Client: The target is a flavoprotein from the bacterial candidate phyla.

Target sequence: MKIAWCITGAEMFLNEVIELIRKIDKEKVEIFLSKSAMEILARYKILEKLEGYKINDEGNTSIFVITKLFSGRFDKIVIAPCSTNTIAKMVHGISDTLVTNIFSQGGKLRIPIYILPSDNQEFIEFSTISGKKHLLFMREIDRENLKKLAKFEGVKIFNNVRELEAALFDQG

Starting minibinder: QSASKDELFAALRRLFQAAAEYAKRGDKEGYNRELEEVKKFGLSEAEMKELKDQLQENIEYVRSKQ

Modelled complex:
């Protein structure tokens, strides 16, 4: 099984997601970074933890990075963490970024898509990677978008990294 | 433009399908036809090189599975 792993610009779950990716053999996963994700990973020096993995950075990719999906080599797409902005684009059919294009083309190809939303609770206490704490509340539009996303054919939404890991490794 | 991008992606999907058929069954004419359709989108020399490299890699992969 080979995974196309998309990372969007969200700090929630990010450290756990990076550690989950590192449990996967380098040849079984290819990483696709949104512009915002690349900025976050570089700022916090997290990108080094992904040394040896094949990484496609939105700022440095041609349109032909998407053709990797057309070769039939990916059995699954994972979008984790998936920002609320990316979810909003996906449920409204907007495909103007690397990750939203992967979602759109992956759906047309019937590739299963696993999504870990960065904002999936009524409210949370959130610590940034630098340690600063915030209290965040889910907006009604964000809740509505998650409900719409869950109805997309081939899409599965997960609530935490543990559930995502179980789904990725317990397939069999 | 969104419409032009969608047309390019559709042409690319057909091209990769045709490349696989070329690798499996030798249909070079079908592959060349779809390649010419993609060329109509005005790709740069660097873009065409990247595309052809990906196509060749995919052809070799499909052949290795025969």
């Amino acid at each position: 099984m080979k995974i196309a792993w998309c990372i969007t610009g969200a700090e929630m779950f990010l450290n756990e997601v990076i550690e989950l990716i590192r449990k996967i053999d380098k040849e079984k996963v290819e990483i696709f970074l949104s512009k915002s994700a690349m900025e976050i990973l570089a700022r916090y020096k997290i990108l080094e933890k992904l040394e040896g993995y094949k990484i496609n950075d939105e700022g440095n990719t041609s349109i032909f990075v998407i053709t990797k999906l057309f070769s039939g080599r990916f059995d699954k797409i994972v979008i984790a963490p998936c920002s609320t902005n990316t979810i909003a684009k996906m449920v409204h059919g907007i495909s103007d970024t690397l990750v939203t294009n992967i979602f759109s083309q992956g759906g047309k190809l019937r590739i299963p898509i696993y999504i870990l939303p960065s904002d999936n609770q009524e409210f949370i206490e959130f610590s940034t990677i630098s340690g600063k704490k915030h209290l965040l509340f889910m907006r009604e539009i964000d809740r509505e978008n998650l409900k719409k996303l869950a109805k997309f054919e081939g899409v599965k939404i997960f609530n935490n990294v543990r559930e995502l890991e179980a789904a990725l490794f317990d397939q069999g | 433009q969104s419409a032009s991008k969608d047309e390019l992606f559709a042409a690319l999907r057909r091209l990769f399908q045709a490349a696989a058929e070329y690798a499996k069954r030798g249909d070079k004419e079908g592959y060349n036809r779809e390649l010419e359709e993609v060329k109509k989108f005005g790709l740069s020399e660097a873009e065409m090189k990247e595309l052809k490299d990906q196509l060749q890699e995919n052809i070799e992969y499909v052949r290795s599975k025969q």

Consultant: All structures and changes in binding here are computed, and none has been checked by measurement.

Client: What happens with F9→R? In the binder's first helix, F9 lies against the target's I63, I66, F70, N101 and Q105.

Consultant: That mutant is expected to be a weaker binder, so F9 stays. Arginine only grazes F70, N101 and Q105, and the binder's K5 and Q54 lose hydrogen bonds. A charged chain probably makes a poor substitute for a ring on this largely hydrophobic patch.

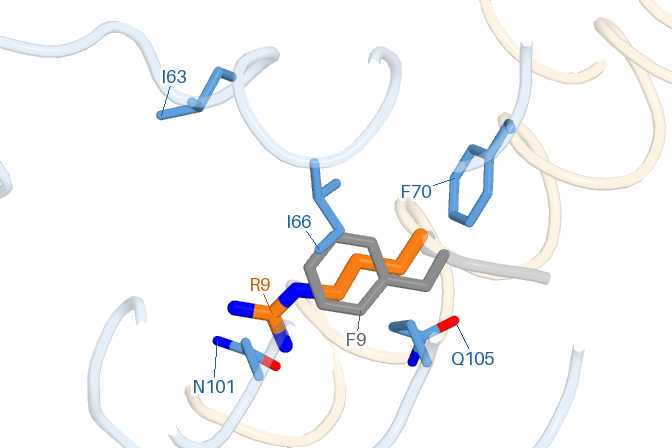
F9→R is shown near the target's I63, I66 and F70, with the old side chain gray, the new one orange and target residues blue. Here and below, any dashes link polar atoms that lie close in one sampled model; the discussion ignores those that don't recur across predictions.

Client: And K5→R, in the same helix? The lysine touches the target's I63 and hydrogen-bonds to N101 and the backbone of S95.

Consultant: Predicted binding is about the same, and the parent keeps its lysine. Arginine holds on to I63 and S95 but drops the N101 bond, which suggests that bond is dispensable.

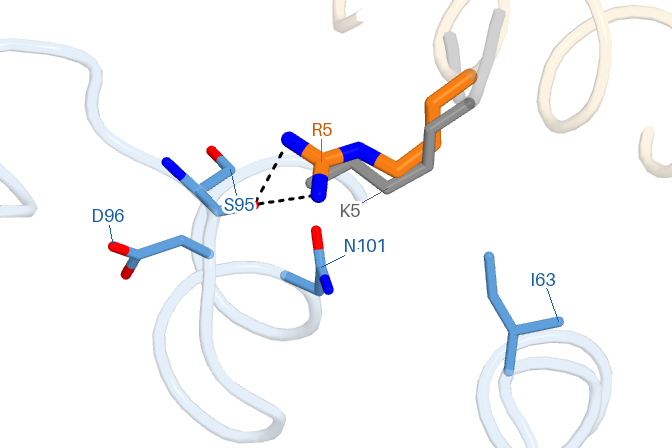
K5→R appears with the target's I63, S95, D96 and N101.

Client: What about F16→Y? Farther along the first helix, F16 rests on the target's T67 and F70.

Consultant: The swap is computed to be neutral and is not kept. Tyrosine preserves both contacts and adds a hydrogen bond to T67, perhaps offset by the cost of taking its hydroxyl out of water.

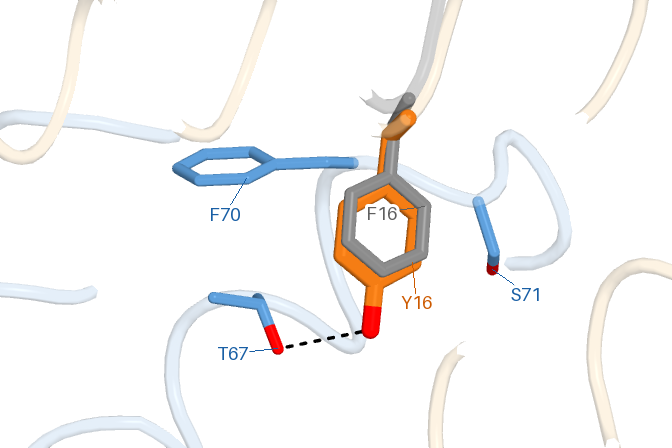
F16→Y is drawn beside the target's T67, F70 and S71.

Client: In the binder's third helix, Q54 hydrogen-bonds to the target's T67 and the backbone of F64. How does Q54→N fare?

Consultant: It is predicted to improve binding and becomes the parent. Asparagine retains only the T67 bond, but the binder's L8 now meets F64, and its K5 gains another bond to S95. The shorter side chain may let the surfaces settle differently.

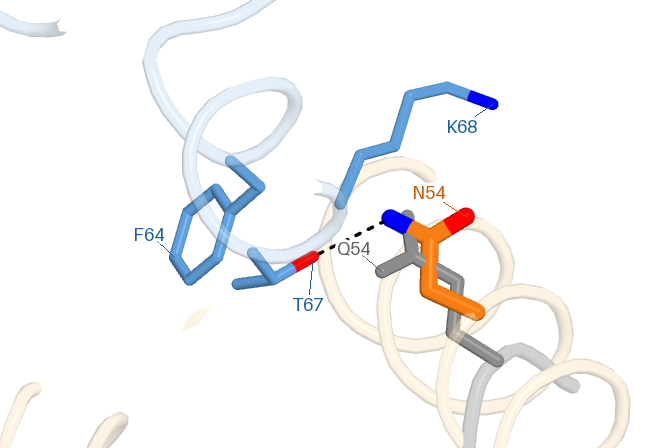
Q54→N is seen with the target's F64, T67 and K68.

Client: Then N54→Y, replacing the asparagine that bonds to the target's T67?

Consultant: This mutant is expected to be a stronger binder, and it takes over as parent. The T67 bond goes, and the ring lies against the target's F64, V65 and K68. Covering that surface, probably including the lysine's hydrocarbon stem, seems worth more than the bond.

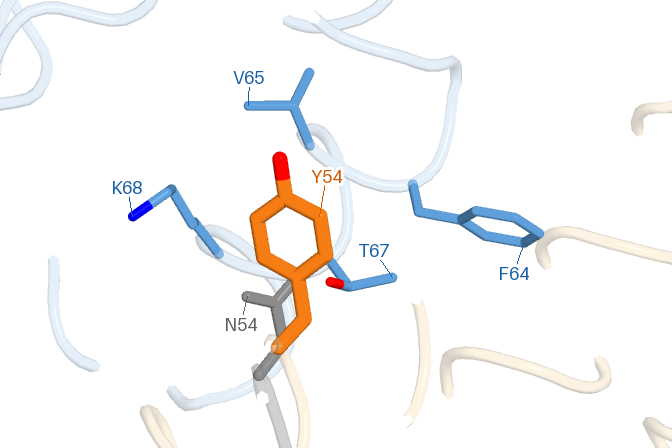
N54→Y is shown among the target's F64, V65, T67 and K68.

Client: How about Y54→D, where the tyrosine covers the target's F64, V65 and K68?

Consultant: By the model, it is less likely to bind, so tyrosine remains. Aspartate just brushes F64 and T67. It gives up the ring's coverage and puts a charge beside nonpolar surface, either of which could account for the result.

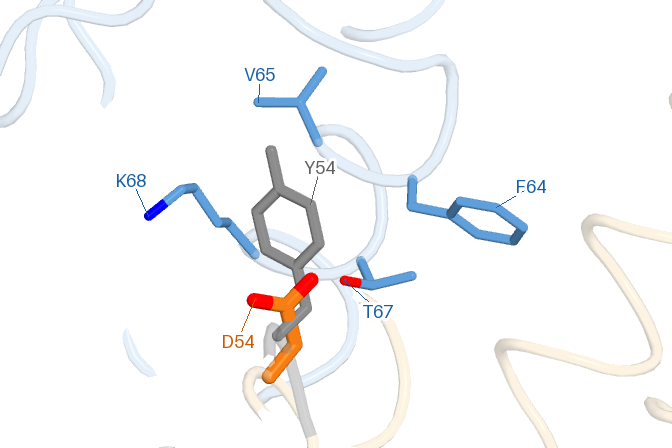
Y54→D appears beside the target's F64, V65, T67 and K68.

Client: L12, in the binder's first helix, touches the target's F64, T67 and F70. What does L12→F do?

Consultant: It is expected to hurt binding, and the parent is unchanged. Phenylalanine meets the same residues, so the contacts alone offer no explanation. The ring may be too bulky for the space.

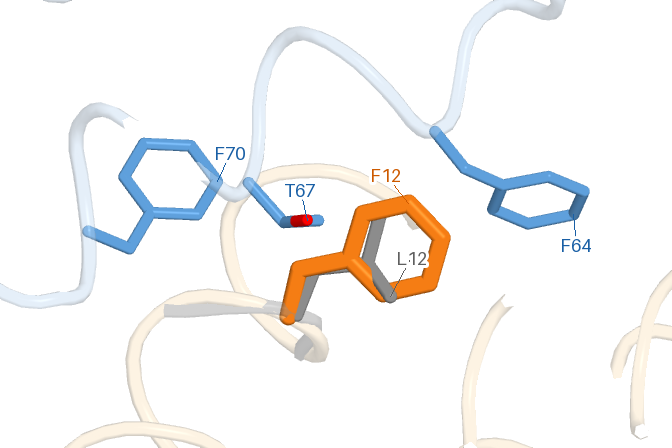
L12→F is drawn with the target's F64, T67 and F70.

Client: Consider K5→L/F16→Y. K5 touches the target's I63 and bonds to S95 and N101, while F16 sits on T67 and F70.

Consultant: The pair leaves predicted binding essentially unchanged and is set aside. L5 makes no lasting target contact. Y16 bonds to T67 and also reaches S71, and the binder's D6 forms a salt bridge with the target's K108. Either the lysine's bonds matter little or these gains make up for them.

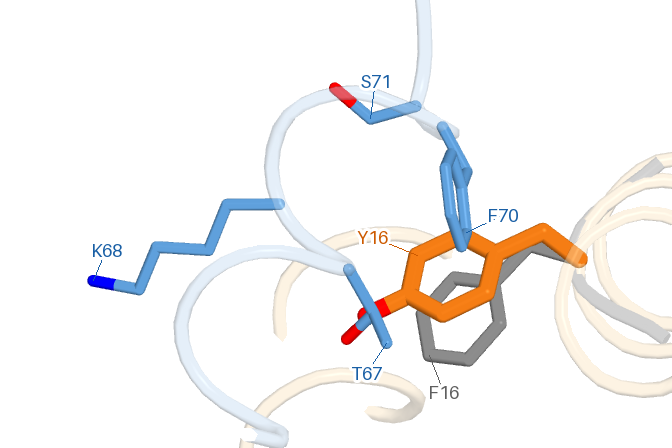
The F16→Y swap of this pair is shown with the target's T67, K68, F70 and S71.

Client: And N58→Y? In the parent's third helix, N58 touches the target's S71 and hydrogen-bonds to it.

Consultant: This swap is computed to be unfavorable for binding, so asparagine stays. Tyrosine still touches S71 but loses the bond and finds no new partner. A compact polar side chain seems to suit the serine better.

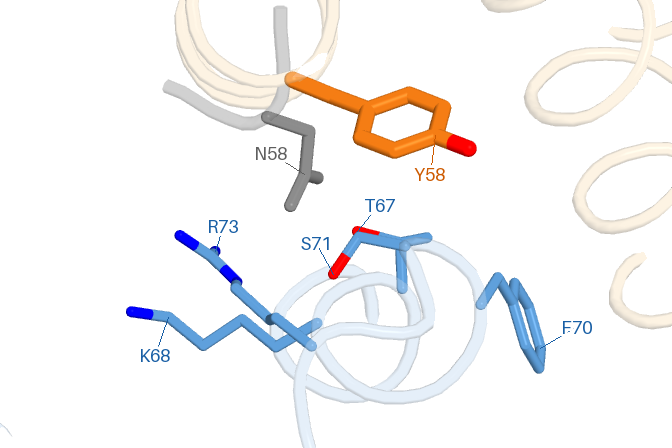
N58→Y is seen near the target's K68, F70, S71 and R73.

Client: What of D6→E/F16→Y? In the first helix, the parent's D6 has no consistent target contact, and F16 rests on the target's T67 and F70.

Consultant: Together they are predicted to improve binding, and both enter the parent. E6 forms a salt bridge with the target's K108, while Y16 bonds to T67 and extends to S71. The binder's L8 and E50 also gain contacts. Glutamate's extra reach may help, especially as F16→Y looked neutral earlier, but no mutant isolates D6→E, so the credit belongs to the pair.

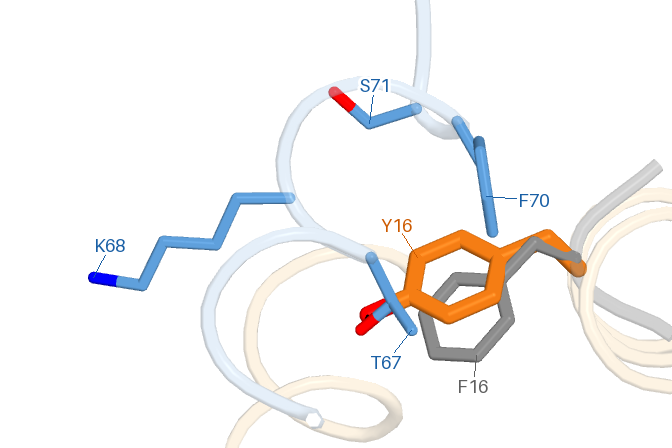
The F16→Y swap accompanying D6→E appears with the target's T67, K68, F70 and S71.

Client: The binder's L43 sits in the loop before the third helix and touches the target's F64. What about L43→P?

Consultant: The model makes this mutant more likely to bind, and it is the new parent. Proline keeps the F64 contact, the binder's L51 joins it there, and E47 meets the target's S62. A stiffer loop may position the third helix better.

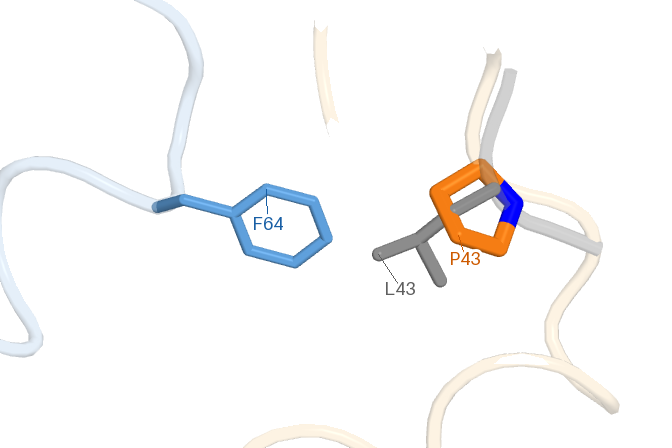
L43→P is drawn beside the target's F64.

Client: How does L12→A do? The leucine is in contact with the target's F64, T67 and F70.

Consultant: It is expected to help binding and is carried forward. Alanine gives up F64 but still touches T67 and F70. The binder's V38, in the second helix, now reaches F64, and E6 bonds to the target's Q105. Taken with the phenylalanine result, this suggests a tight spot where less bulk lets neighboring residues approach.

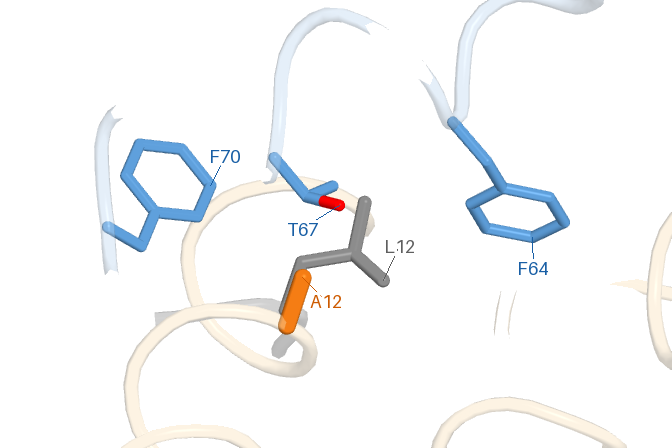
L12→A is shown with the target's F64, T67 and F70.

Client: What about Y16→A? The tyrosine bonds to the target's T67 and lies against T67, F70 and S71.

Consultant: That mutant is expected to be a much weaker binder, so Y16 stays. Alanine touches only F70, the binder shifts on the target, and its E6 loses both Q105 and K108. The ring probably helps hold the first helix in place.

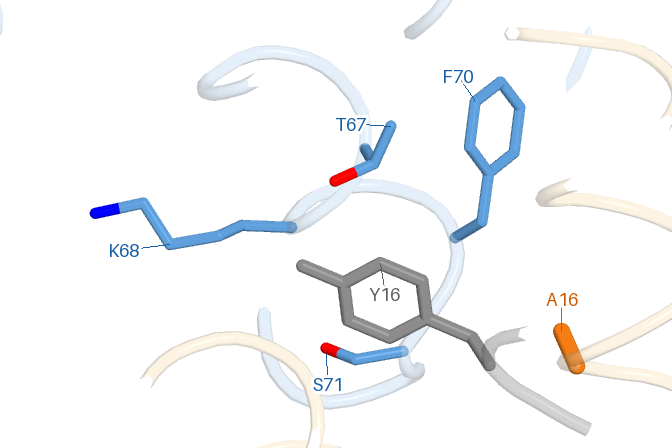
Y16→A appears with the target's T67, K68, F70 and S71.

Client: And Y16→D, replacing that same ring on the target's T67, F70 and S71?

Consultant: It is predicted to impair binding severely and is not adopted. Aspartate touches F70 and S71 but loses T67, and the binder's E6 again parts from Q105 and K108. The binder's E50 also comes near the target's like-charged E30. A short, charged group seems ill suited to covering F70 and T67.

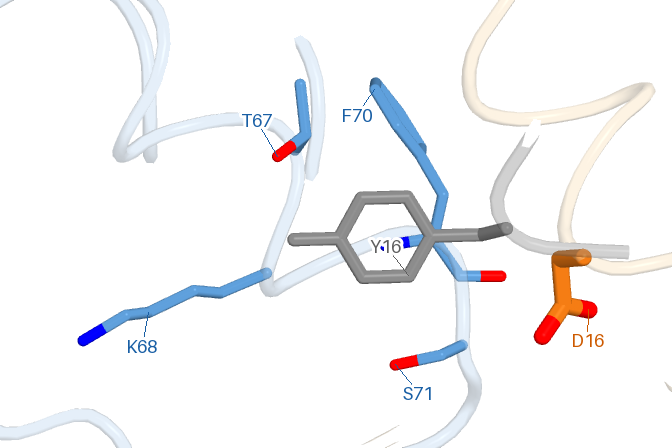
Y16→D is seen beside the target's T67, K68, F70 and S71.

Client: What does Y54→W do, at the third-helix site facing the target's F64, V65 and K68?

Consultant: The swap is computed to be strongly unfavorable for binding, and tyrosine is retained. Tryptophan touches the same residues, but the binder's E6, V38 and E50 lose contacts with Q105, F64 and T61, respectively. The larger ring may push the surfaces out of register, so being aromatic is apparently not enough.

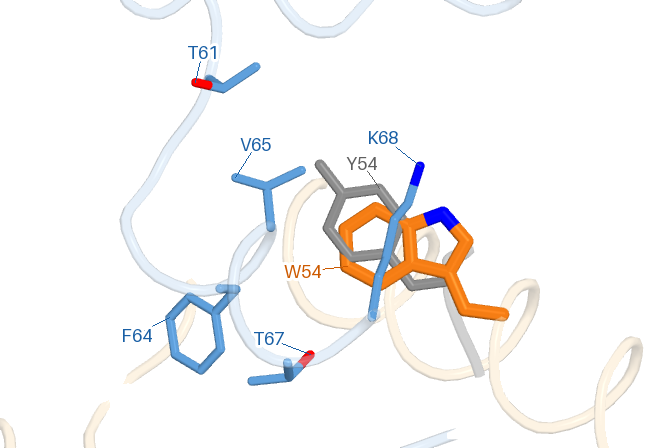
Y54→W is drawn among the target's T61, F64, V65 and K68.

Client: Farther along that helix, the binder's Y61 leans on the target's R73. How about Y61→R?

Consultant: By the model, this mutant is far less likely to bind, so the parent stands. The new arginine leaves R73 and bonds to the backbone of the target's S71, while the binder's K5 and E50 lose hydrogen bonds. An aromatic ring can lie favorably against arginine, whereas another positive charge may be repelled.

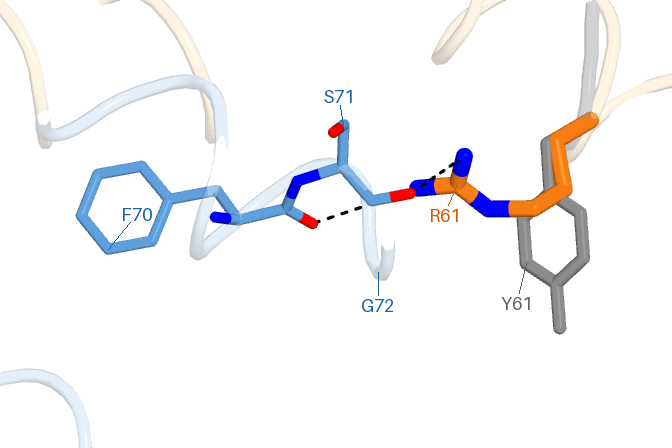
Y61→R is shown near the target's F70, S71 and G72, with the old binder overlaid on the new pose.

Client: And Y16→N, in place of the tyrosine that bonds to the target's T67 and touches F70 and S71?

Consultant: It is expected to hurt binding, and tyrosine stays. Asparagine reaches only F70, and the binder's F9 and A12 lose their contacts with that residue. As with alanine and aspartate, the missing ring is the likely cause, though the contacts do not show why the predicted loss is milder here.

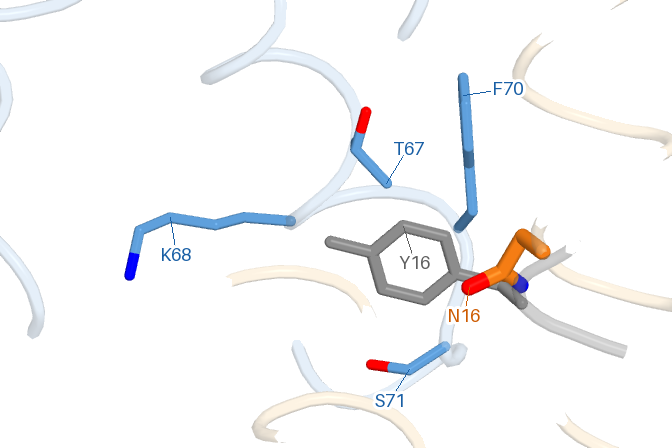
Y16→N appears beside the target's T67, K68, F70 and S71.

Client: Which design comes out best overall?

Consultant: The parent carrying D6→E/L12→A/F16→Y/L43→P/Q54→Y. It is expected to be a much stronger binder than the starting design, and its interface is predicted with confidence.

Final sequence: QSASKEELFAAARRLYQAAAEYAKRGDKEGYNRELEEVKKFGPSEAEMKELKDYLQENIEYVRSKQ

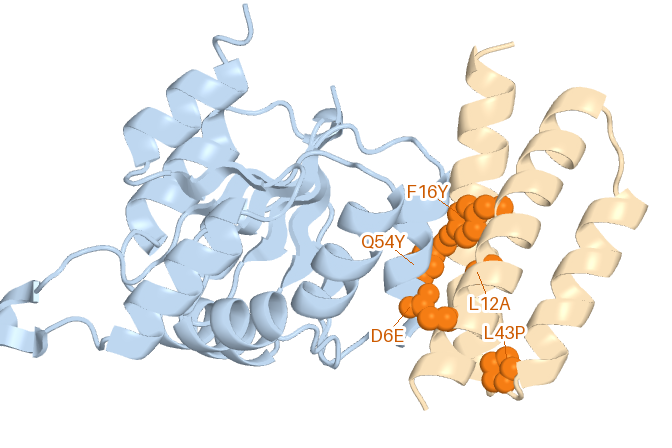
The final complex shows the target in pale blue and the binder in pale orange, with side chains that differ from the start as orange spheres.

Client: So what does this target want from a binder?

Consultant: The predictions favor close, mostly nonpolar coverage of the target's helical stretch from I63 to S71. On the binder's first helix, they favor phenylalanine at 9 and phenylalanine or tyrosine at 16, both against the target's F70, with a small alanine at 12 between them. On the third helix, they favor tyrosine at 54 over the target's F64, V65 and K68, asparagine at 58 beside S71, and tyrosine at 61 against R73. Proline suits the binder's loop at 43, next to the target's F64.

At the edge, the binder's position 5 appears tolerant. Glutamate at 6, reaching the target's Q105 and K108, is supported only together with Y16.

The predictions argue against replacing the binder's rings at 9, 16, 54 and 61 with charged residues, against small side chains at 16, and against extra bulk in the form of phenylalanine at 12, tryptophan at 54 or tyrosine at 58.